# Designing a minibinder against uroporphyrinogen-III C-methyltransferase

The target is uroporphyrinogen-III C-methyltransferase from Gammaproteobacteria.

Target sequence: MQITSFPAQPCIGAVYLVGAGPGDAELLTLKAYRLIQQADVILYDYLVSEDIRALFPATSEAVYVGKKCGAHSMNQAQICECISHHALQGKQVVRLKGGDPSVFARVAEEIAHLTELNIPFAIVPGITAASGCAAYSGIPLTHRDCAHGVRFVTAHFKHEDMQAQWTELAQGQDTIVFYMGSTRLHDIAAQLIEHGKAPSTPIAIIEQGTSAQQKTHIHTLAGIAALNEANNHYTLTGPALIIIGEVVNYRTIIDTALLQAPTQASIRKAQQRQYMSA

Starting binder: PFEEILDSLEDPPQGIRLITDLRAIVRRLERAGDYDGARRLRRLTDDLEDEIMEEFQLFDYYD

Structure prediction before any mutation:
Amino acid sequence: MQITSFPAQPCIGAVYLVGAGPGDAELLTLKAYRLIQQADVILYDYLVSEDIRALFPATSEAVYVGKKCGAHSMNQAQICECISHHALQGKQVVRLKGGDPSVFARVAEEIAHLTELNIPFAIVPGITAASGCAAYSGIPLTHRDCAHGVRFVTAHFKHEDMQAQWTELAQGQDTIVFYMGSTRLHDIAAQLIEHGKAPSTPIAIIEQGTSAQQKTHIHTLAGIAALNEANNHYTLTGPALIIIGEVVNYRTIIDTALLQAPTQASIRKAQQRQYMSA
Amino acid sequence: PFEEILDSLEDPPQGIRLITDLRAIVRRLERAGDYDGARRLRRLTDDLEDEIMEEFQLFDYYD
């Protein structure tokens, strides 16, 4: 082996592909939280909530990969190169993705890139939107009487001919959960009805799931289709999760106060009562 | 071809609103019997939505 005049190469850092959950920071796994606190670099997208971003340590470099303030987003190849660039400098890299990395989060491209470069990596699961939104809306995703399975489906696809897929979805008895369906709500309802799903089938639309601003709207497929025919349609303010199936009829109104951490005002009020009463 | 539109969008809600409005126009064209116009606008709308979702890194894209 030749003696080299170059300094020793730094050790390669590890990459963690980490699920941030659907929004509520307390739905981070303990492992995700620890890795965020230990990260040298955190790459994150729009789906990572402000409450989670507030947990980023001041010592880490936070890299937003989406569009902001007139600057174009990083495409997936640029994101992958940013990840590997920092890892090859010996940094601990967290690629933080909304929800769960394996559920409609483009993790396969990142894995392939890291594998090709022999960069060590791990995947840390997160609460996917279906699970979080269902829990916070009181909707069971399965029920022994009406839904023995759940299908996660993206509403975003390139194929113009979806007849076989619509037929399969409409004829099945599984709960259907559409990710990223906000802009296609009428089309989803209309296609399912056209392909044989009962127009009375319930549909839940959950905006900003698991956040304090969560809104849960309950309709039928027919109701959604009728809204669009009158030029009345939902104008959703962002990504929403759509749950379709008889399980929606089993919804229980959730006391959301039980899901919230005590506020400073509520803590001070409790302390004041304790002080005033002996 | 969508560069000016993408540059004008500041956040995902603006993009979602734009696509929702375009799909409502597609449905109006279908109701009026302009099926060719509806098909053309739907194709452009689908392509624009692809670009918006990529621009804001909002999903994993299958195809």

Every structure and effect on binding described here comes from computation, not experiment.

## The binder's tail and the end of helix 3

Q: What does the binder mutation Tyr62Gly do in the first trial?

A: Predicted binding is unchanged, so the starting design remains the incumbent, the best so far. Tyr62, in the binder's C-terminal tail, rests against target Thr154, while glycine makes no lasting contact. That packing seems to contribute little.

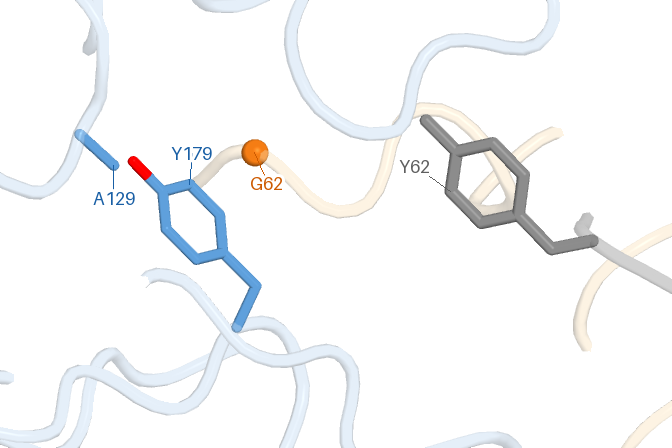
Tyr62Gly near target Ala129 and Tyr179, with the old binder overlaid on the new pose, the old side chain gray, the new residue orange and target residues blue. Throughout, dashed lines are the polar contacts of just the one model drawn; a bond that most other predictions lack is treated as absent in the text.

Q: How does Phe59Tyr, in the same tail, fare?

A: It comes out level in the prediction and is not kept. Phe59 packs against target Met180, whereas tyrosine only grazes Phe104, Ala105 and Met180. The added hydroxyl appears tolerated but finds no steady hydrogen-bond partner.

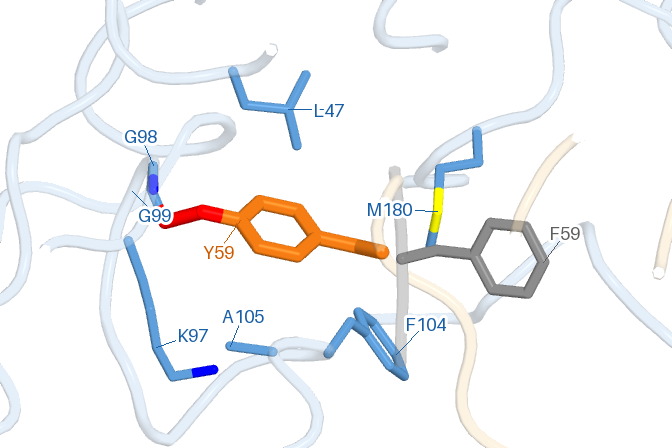
Phe59Tyr, with target residues including Phe104, Ala105 and Met180.

Q: What happens when Glu55Asp shortens an acid in helix 3?

A: Predicted affinity holds steady, and the incumbent stays. Aspartate gives up glutamate's hydrogen bond to target His72 but forms a salt bridge with Lys67, keeping its backbone bonds to Lys67 and Ser73. The exchange may simply balance out.

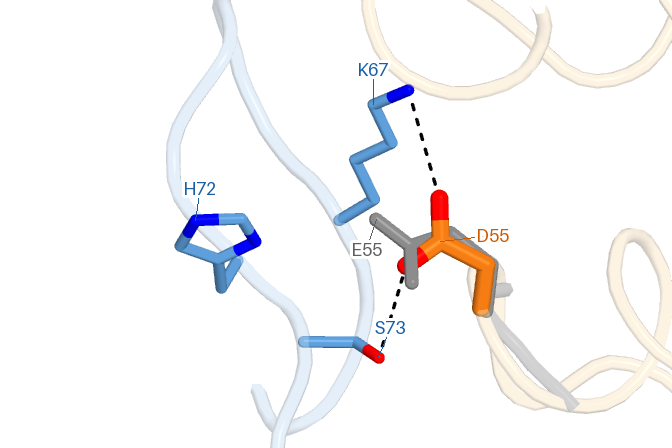
Glu55Asp beside target Lys67, His72 and Ser73.

Q: Does removing a hydroxyl with Tyr62Phe matter?

A: No change in affinity is predicted, and the mutation is dropped. Like glycine, phenylalanine loses the contact with target Thr154, again suggesting that this side chain does little in the starting pose.

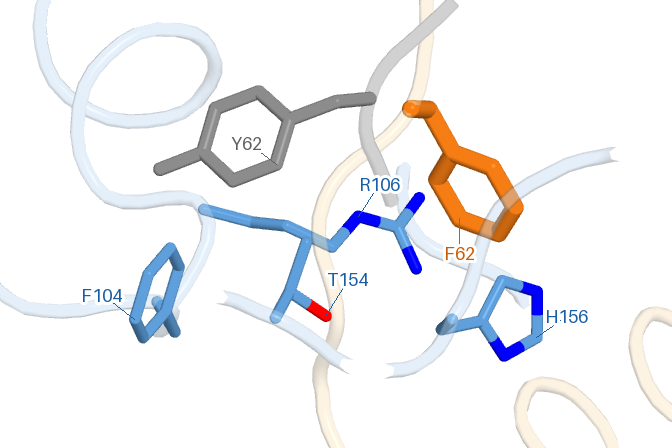
Tyr62Phe, with target Phe104, Arg106, Thr154 and His156.

## Helices 2 and 3

Q: What is the effect of Pro12Ala, at the start of binder helix 2?

A: Predicted binding is unchanged, leaving the incumbent in place. Alanine leans on target Tyr46 as proline does, so a small nonpolar side chain appears sufficient.

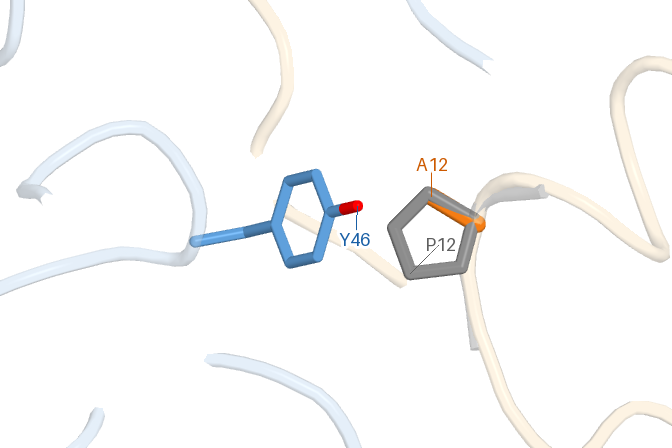
Pro12Ala next to target Tyr46.

Q: How does the pair Arg17Lys/Glu55Ala compare?

A: It ties with the incumbent in the prediction, and neither mutation is kept. Position 17, in helix 2, has no steady target contact with either residue. Ala55 loses the bonds to target His72 and Ser73 but retains packing and a backbone-to-backbone hydrogen bond with Lys67. The acid at 55 looks dispensable.

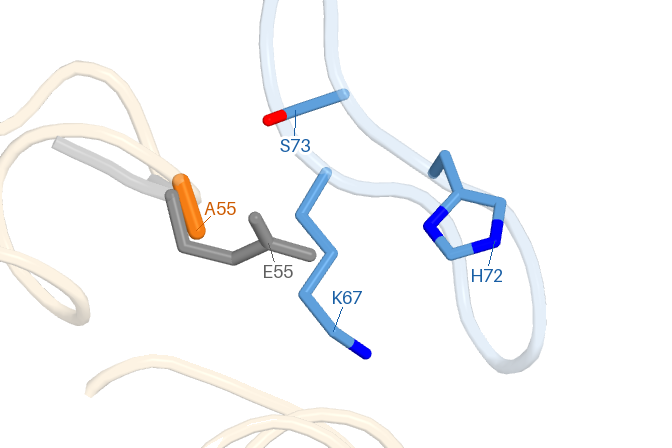
Glu55Ala, with target Lys67, His72 and Ser73.

## The C-terminus and its surroundings

Q: What follows from Asp63Phe at the binder's C-terminus?

A: Predicted affinity rises, and this design becomes the incumbent. Aspartate only brushes target Lys158. Phenylalanine instead packs against Met180, Gly238 and Pro239, while its backbone hydrogen-bonds to those of Met180, Gly181 and Ser182. The tail shifts too, bringing binder Tyr61 against target Pro22. A ring that suits this largely nonpolar surface probably anchors the tail where its backbone can pair with the target's.

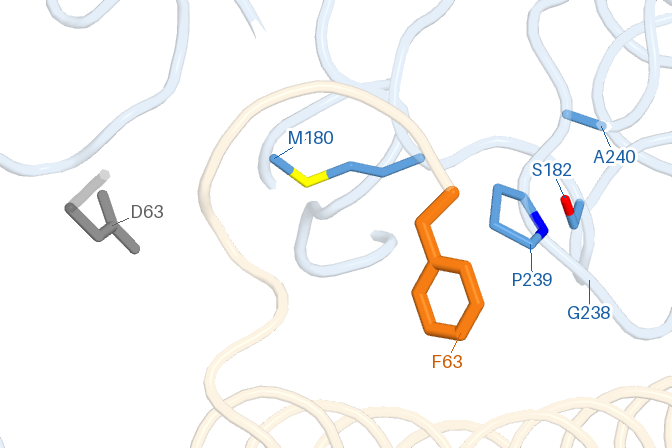
Asp63Phe, with the old binder overlaid on the new pose, near target Met180, Ser182, Gly238 and Pro239.

Q: What does Pro12Val do on this background?

A: It leaves predicted affinity about where it was and is set aside. Valine preserves the packing against target Tyr46, with no apparent benefit from its branching.

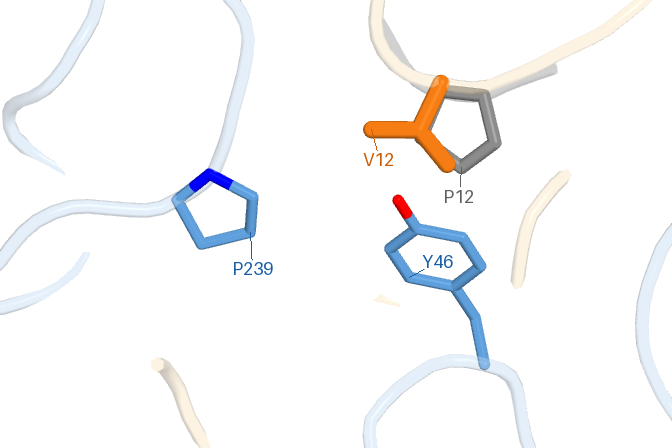
Pro12Val near target Tyr46 and Pro239.

Q: What comes of combining Met53Tyr/Tyr62Gly?

A: The pair comes out ahead in the prediction, and both mutations enter the incumbent. Tyr53, in helix 3, packs against target His156 and Met180 as methionine did. In the shifted tail, Tyr62 lies against target Ala129, Tyr179, Pro239, Ala240 and Leu241 and hydrogen-bonds to the Gly209 backbone. Glycine trades these for a backbone-to-backbone bond with Ala240.

Glycine may let the tail settle closer, or the ring at 53 may fit better. Neither can take the credit, since Tyr62Gly was tested alone only before the tail moved.

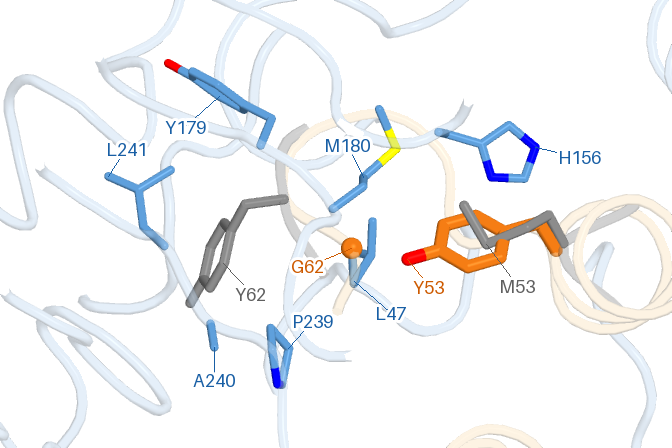
Met53Tyr/Tyr62Gly, with target residues including His156, Tyr179, Met180 and Ala240.

Q: How does the larger ring of Phe63Trp fare?

A: It is predicted to bind more weakly, so Phe63 stays. Both rings pack against target Tyr46, Gly238 and Pro239 and keep backbone bonds to Ser182, but tryptophan loses the one to Gly181. Its bulk may nudge the backbone out of position.

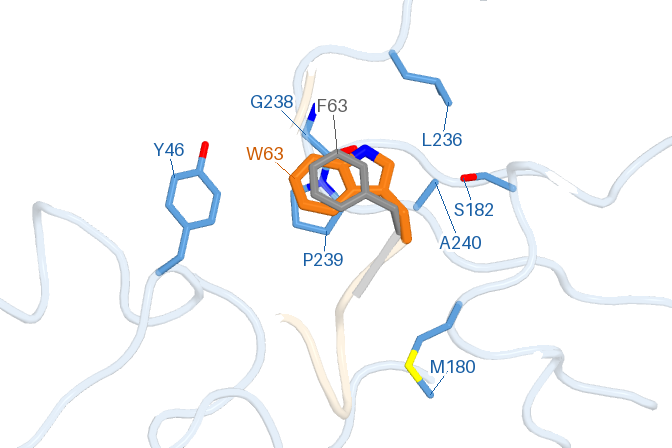
Phe63Trp among target Tyr46, Ser182, Gly238 and Pro239.

Q: What does Pro12Tyr do from helix 2?

A: Predicted affinity falls, and proline is retained. Tyrosine still touches target Tyr46 and also reaches Gly238 and Pro239, the surface that binder Phe63 occupies. Meanwhile, binder Asp7 and Leu9 lose their backbone bonds to target Lys67. Since alanine and valine are tolerated, crowding is a plausible cause.

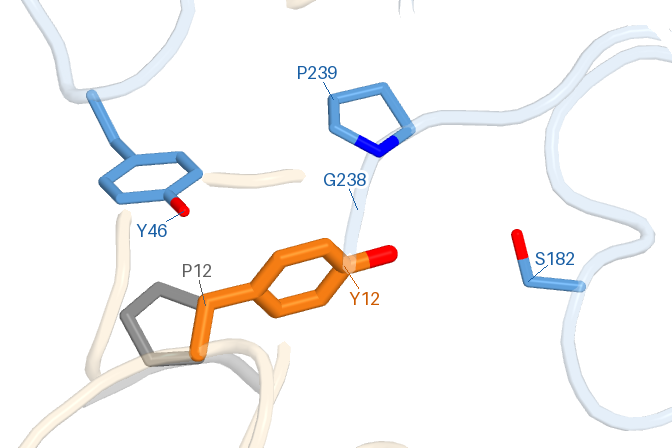
Pro12Tyr, with target Tyr46, Ser182, Gly238 and Pro239.

Q: What happens when Phe63Ile replaces the ring with a branched chain?

A: It comes out behind in the prediction and is discarded. Isoleucine packs against target Leu47 and Pro239, losing Tyr46, Gly238 and the backbone bonds to Gly181 and Ser182. Being hydrophobic is apparently not enough, and shape seems to matter too.

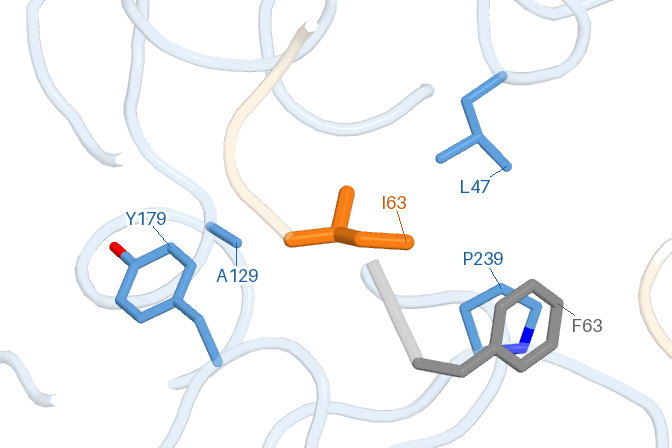
Phe63Ile, with the old binder overlaid on the new pose, near target Leu47, Ala129, Tyr179 and Pro239.

## Along the tail

Q: What is the effect of Asp60Gly?

A: It is expected to enhance affinity and joins the incumbent. Asp60 packs against target Gly98 and hydrogen-bonds to the Gly99 backbone. Glycine loses both contacts but keeps the backbone-to-backbone bond with Phe104, and binder Tyr61 gains contact with target Leu47. Holding a charge in this spot may cost more than its hydrogen bond repays, or glycine may let the tail bend more easily.

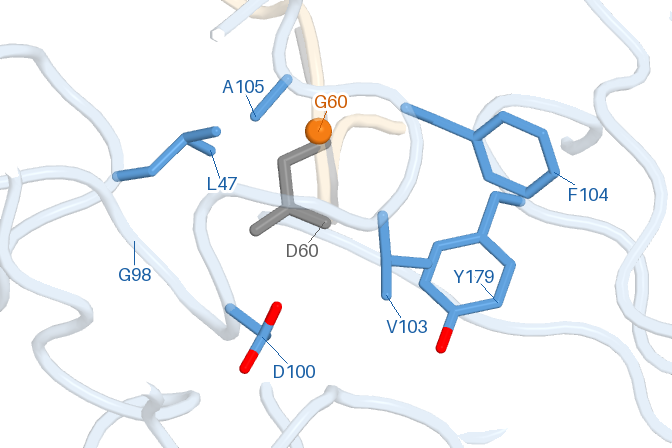
Asp60Gly, with target residues including Leu47, Gly98 and Phe104.

Q: How does Phe59Leu compare with the incumbent?

A: Predicted affinity falls sharply, so Phe59 is kept. Both side chains pack against target Arg106 and His156, so those contacts alone do not explain the drop. Elsewhere, binder Glu49 loses its packing with target Thr183, and binder Tyr61 with target Leu47. A flat aromatic face may suit arginine and histidine better than leucine can, which fits the earlier tolerance of tyrosine.

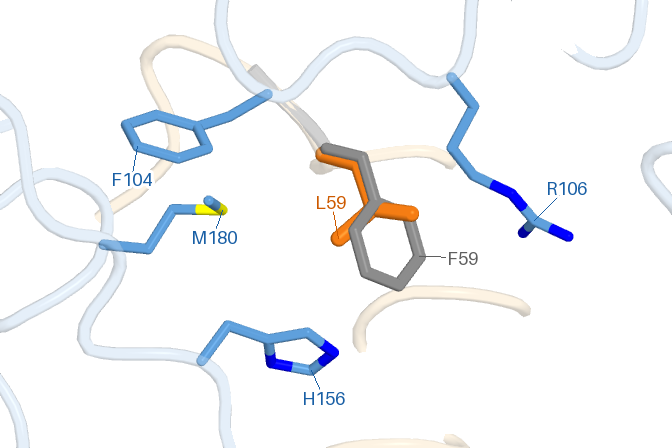
Phe59Leu, with target Phe104, Arg106, His156 and Met180.

Q: What does Phe63Ile do now that position 60 is glycine?

A: Predicted binding is greatly reduced, and the incumbent stands. Phe63 packs against target Tyr46, Leu236, Gly238 and Pro239, with backbone bonds to Ser182. Isoleucine abandons all of these and touches only Pro22. The more flexible tail may depend even more on its phenylalanine anchor.

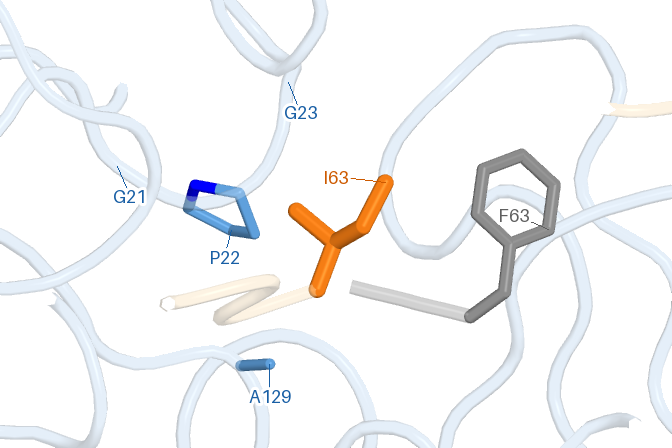
Phe63Ile, with the old binder overlaid on the new pose, near target Gly21, Pro22, Gly23 and Ala129.

## The whole interface

The best design carries Met53Tyr/Asp60Gly/Tyr62Gly/Asp63Phe. It is predicted to bind far more tightly than the start, with a confidently modelled interface.

Final binder: PFEEILDSLEDPPQGIRLITDLRAIVRRLERAGDYDGARRLRRLTDDLEDEIYEEFQLFGYGF

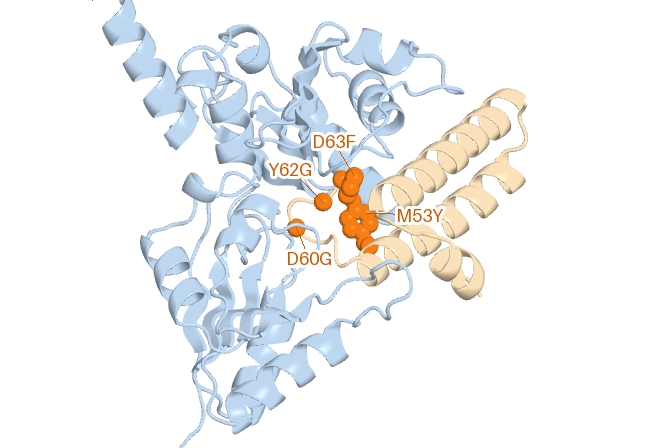
The final complex, with the target pale blue, the binder pale orange and the side chains that differ from the start as orange spheres.

The predictions favor a tail that alternates aromatic residues with glycine. Binder position 63 prefers phenylalanine, against target Tyr46 and the Leu236 to Pro239 loop, with its backbone bonded to Ser182. Position 59 appears to need an aromatic ring beside target Arg106 and His156. Glycines at 60 and 62 pair with the target backbone at Phe104 and Ala240, although the benefit of Gly62 is not separated from that of Tyr53. Between them, Tyr61, never mutated, packs against target Pro22, Leu47, Ala129, Cys133, Pro239 and Ala240.

Outside the tail, binder Asp46 and Glu49 form salt bridges with target Arg184, and the binder's backbone holds target Lys67, though the value of these contacts is not isolated. Position 55 tolerates a shorter acid or alanine, and position 12 suits a small nonpolar residue. The predictions disfavor tyrosine at 12, leucine at 59, aspartate at 60, and aspartate, isoleucine or tryptophan at 63.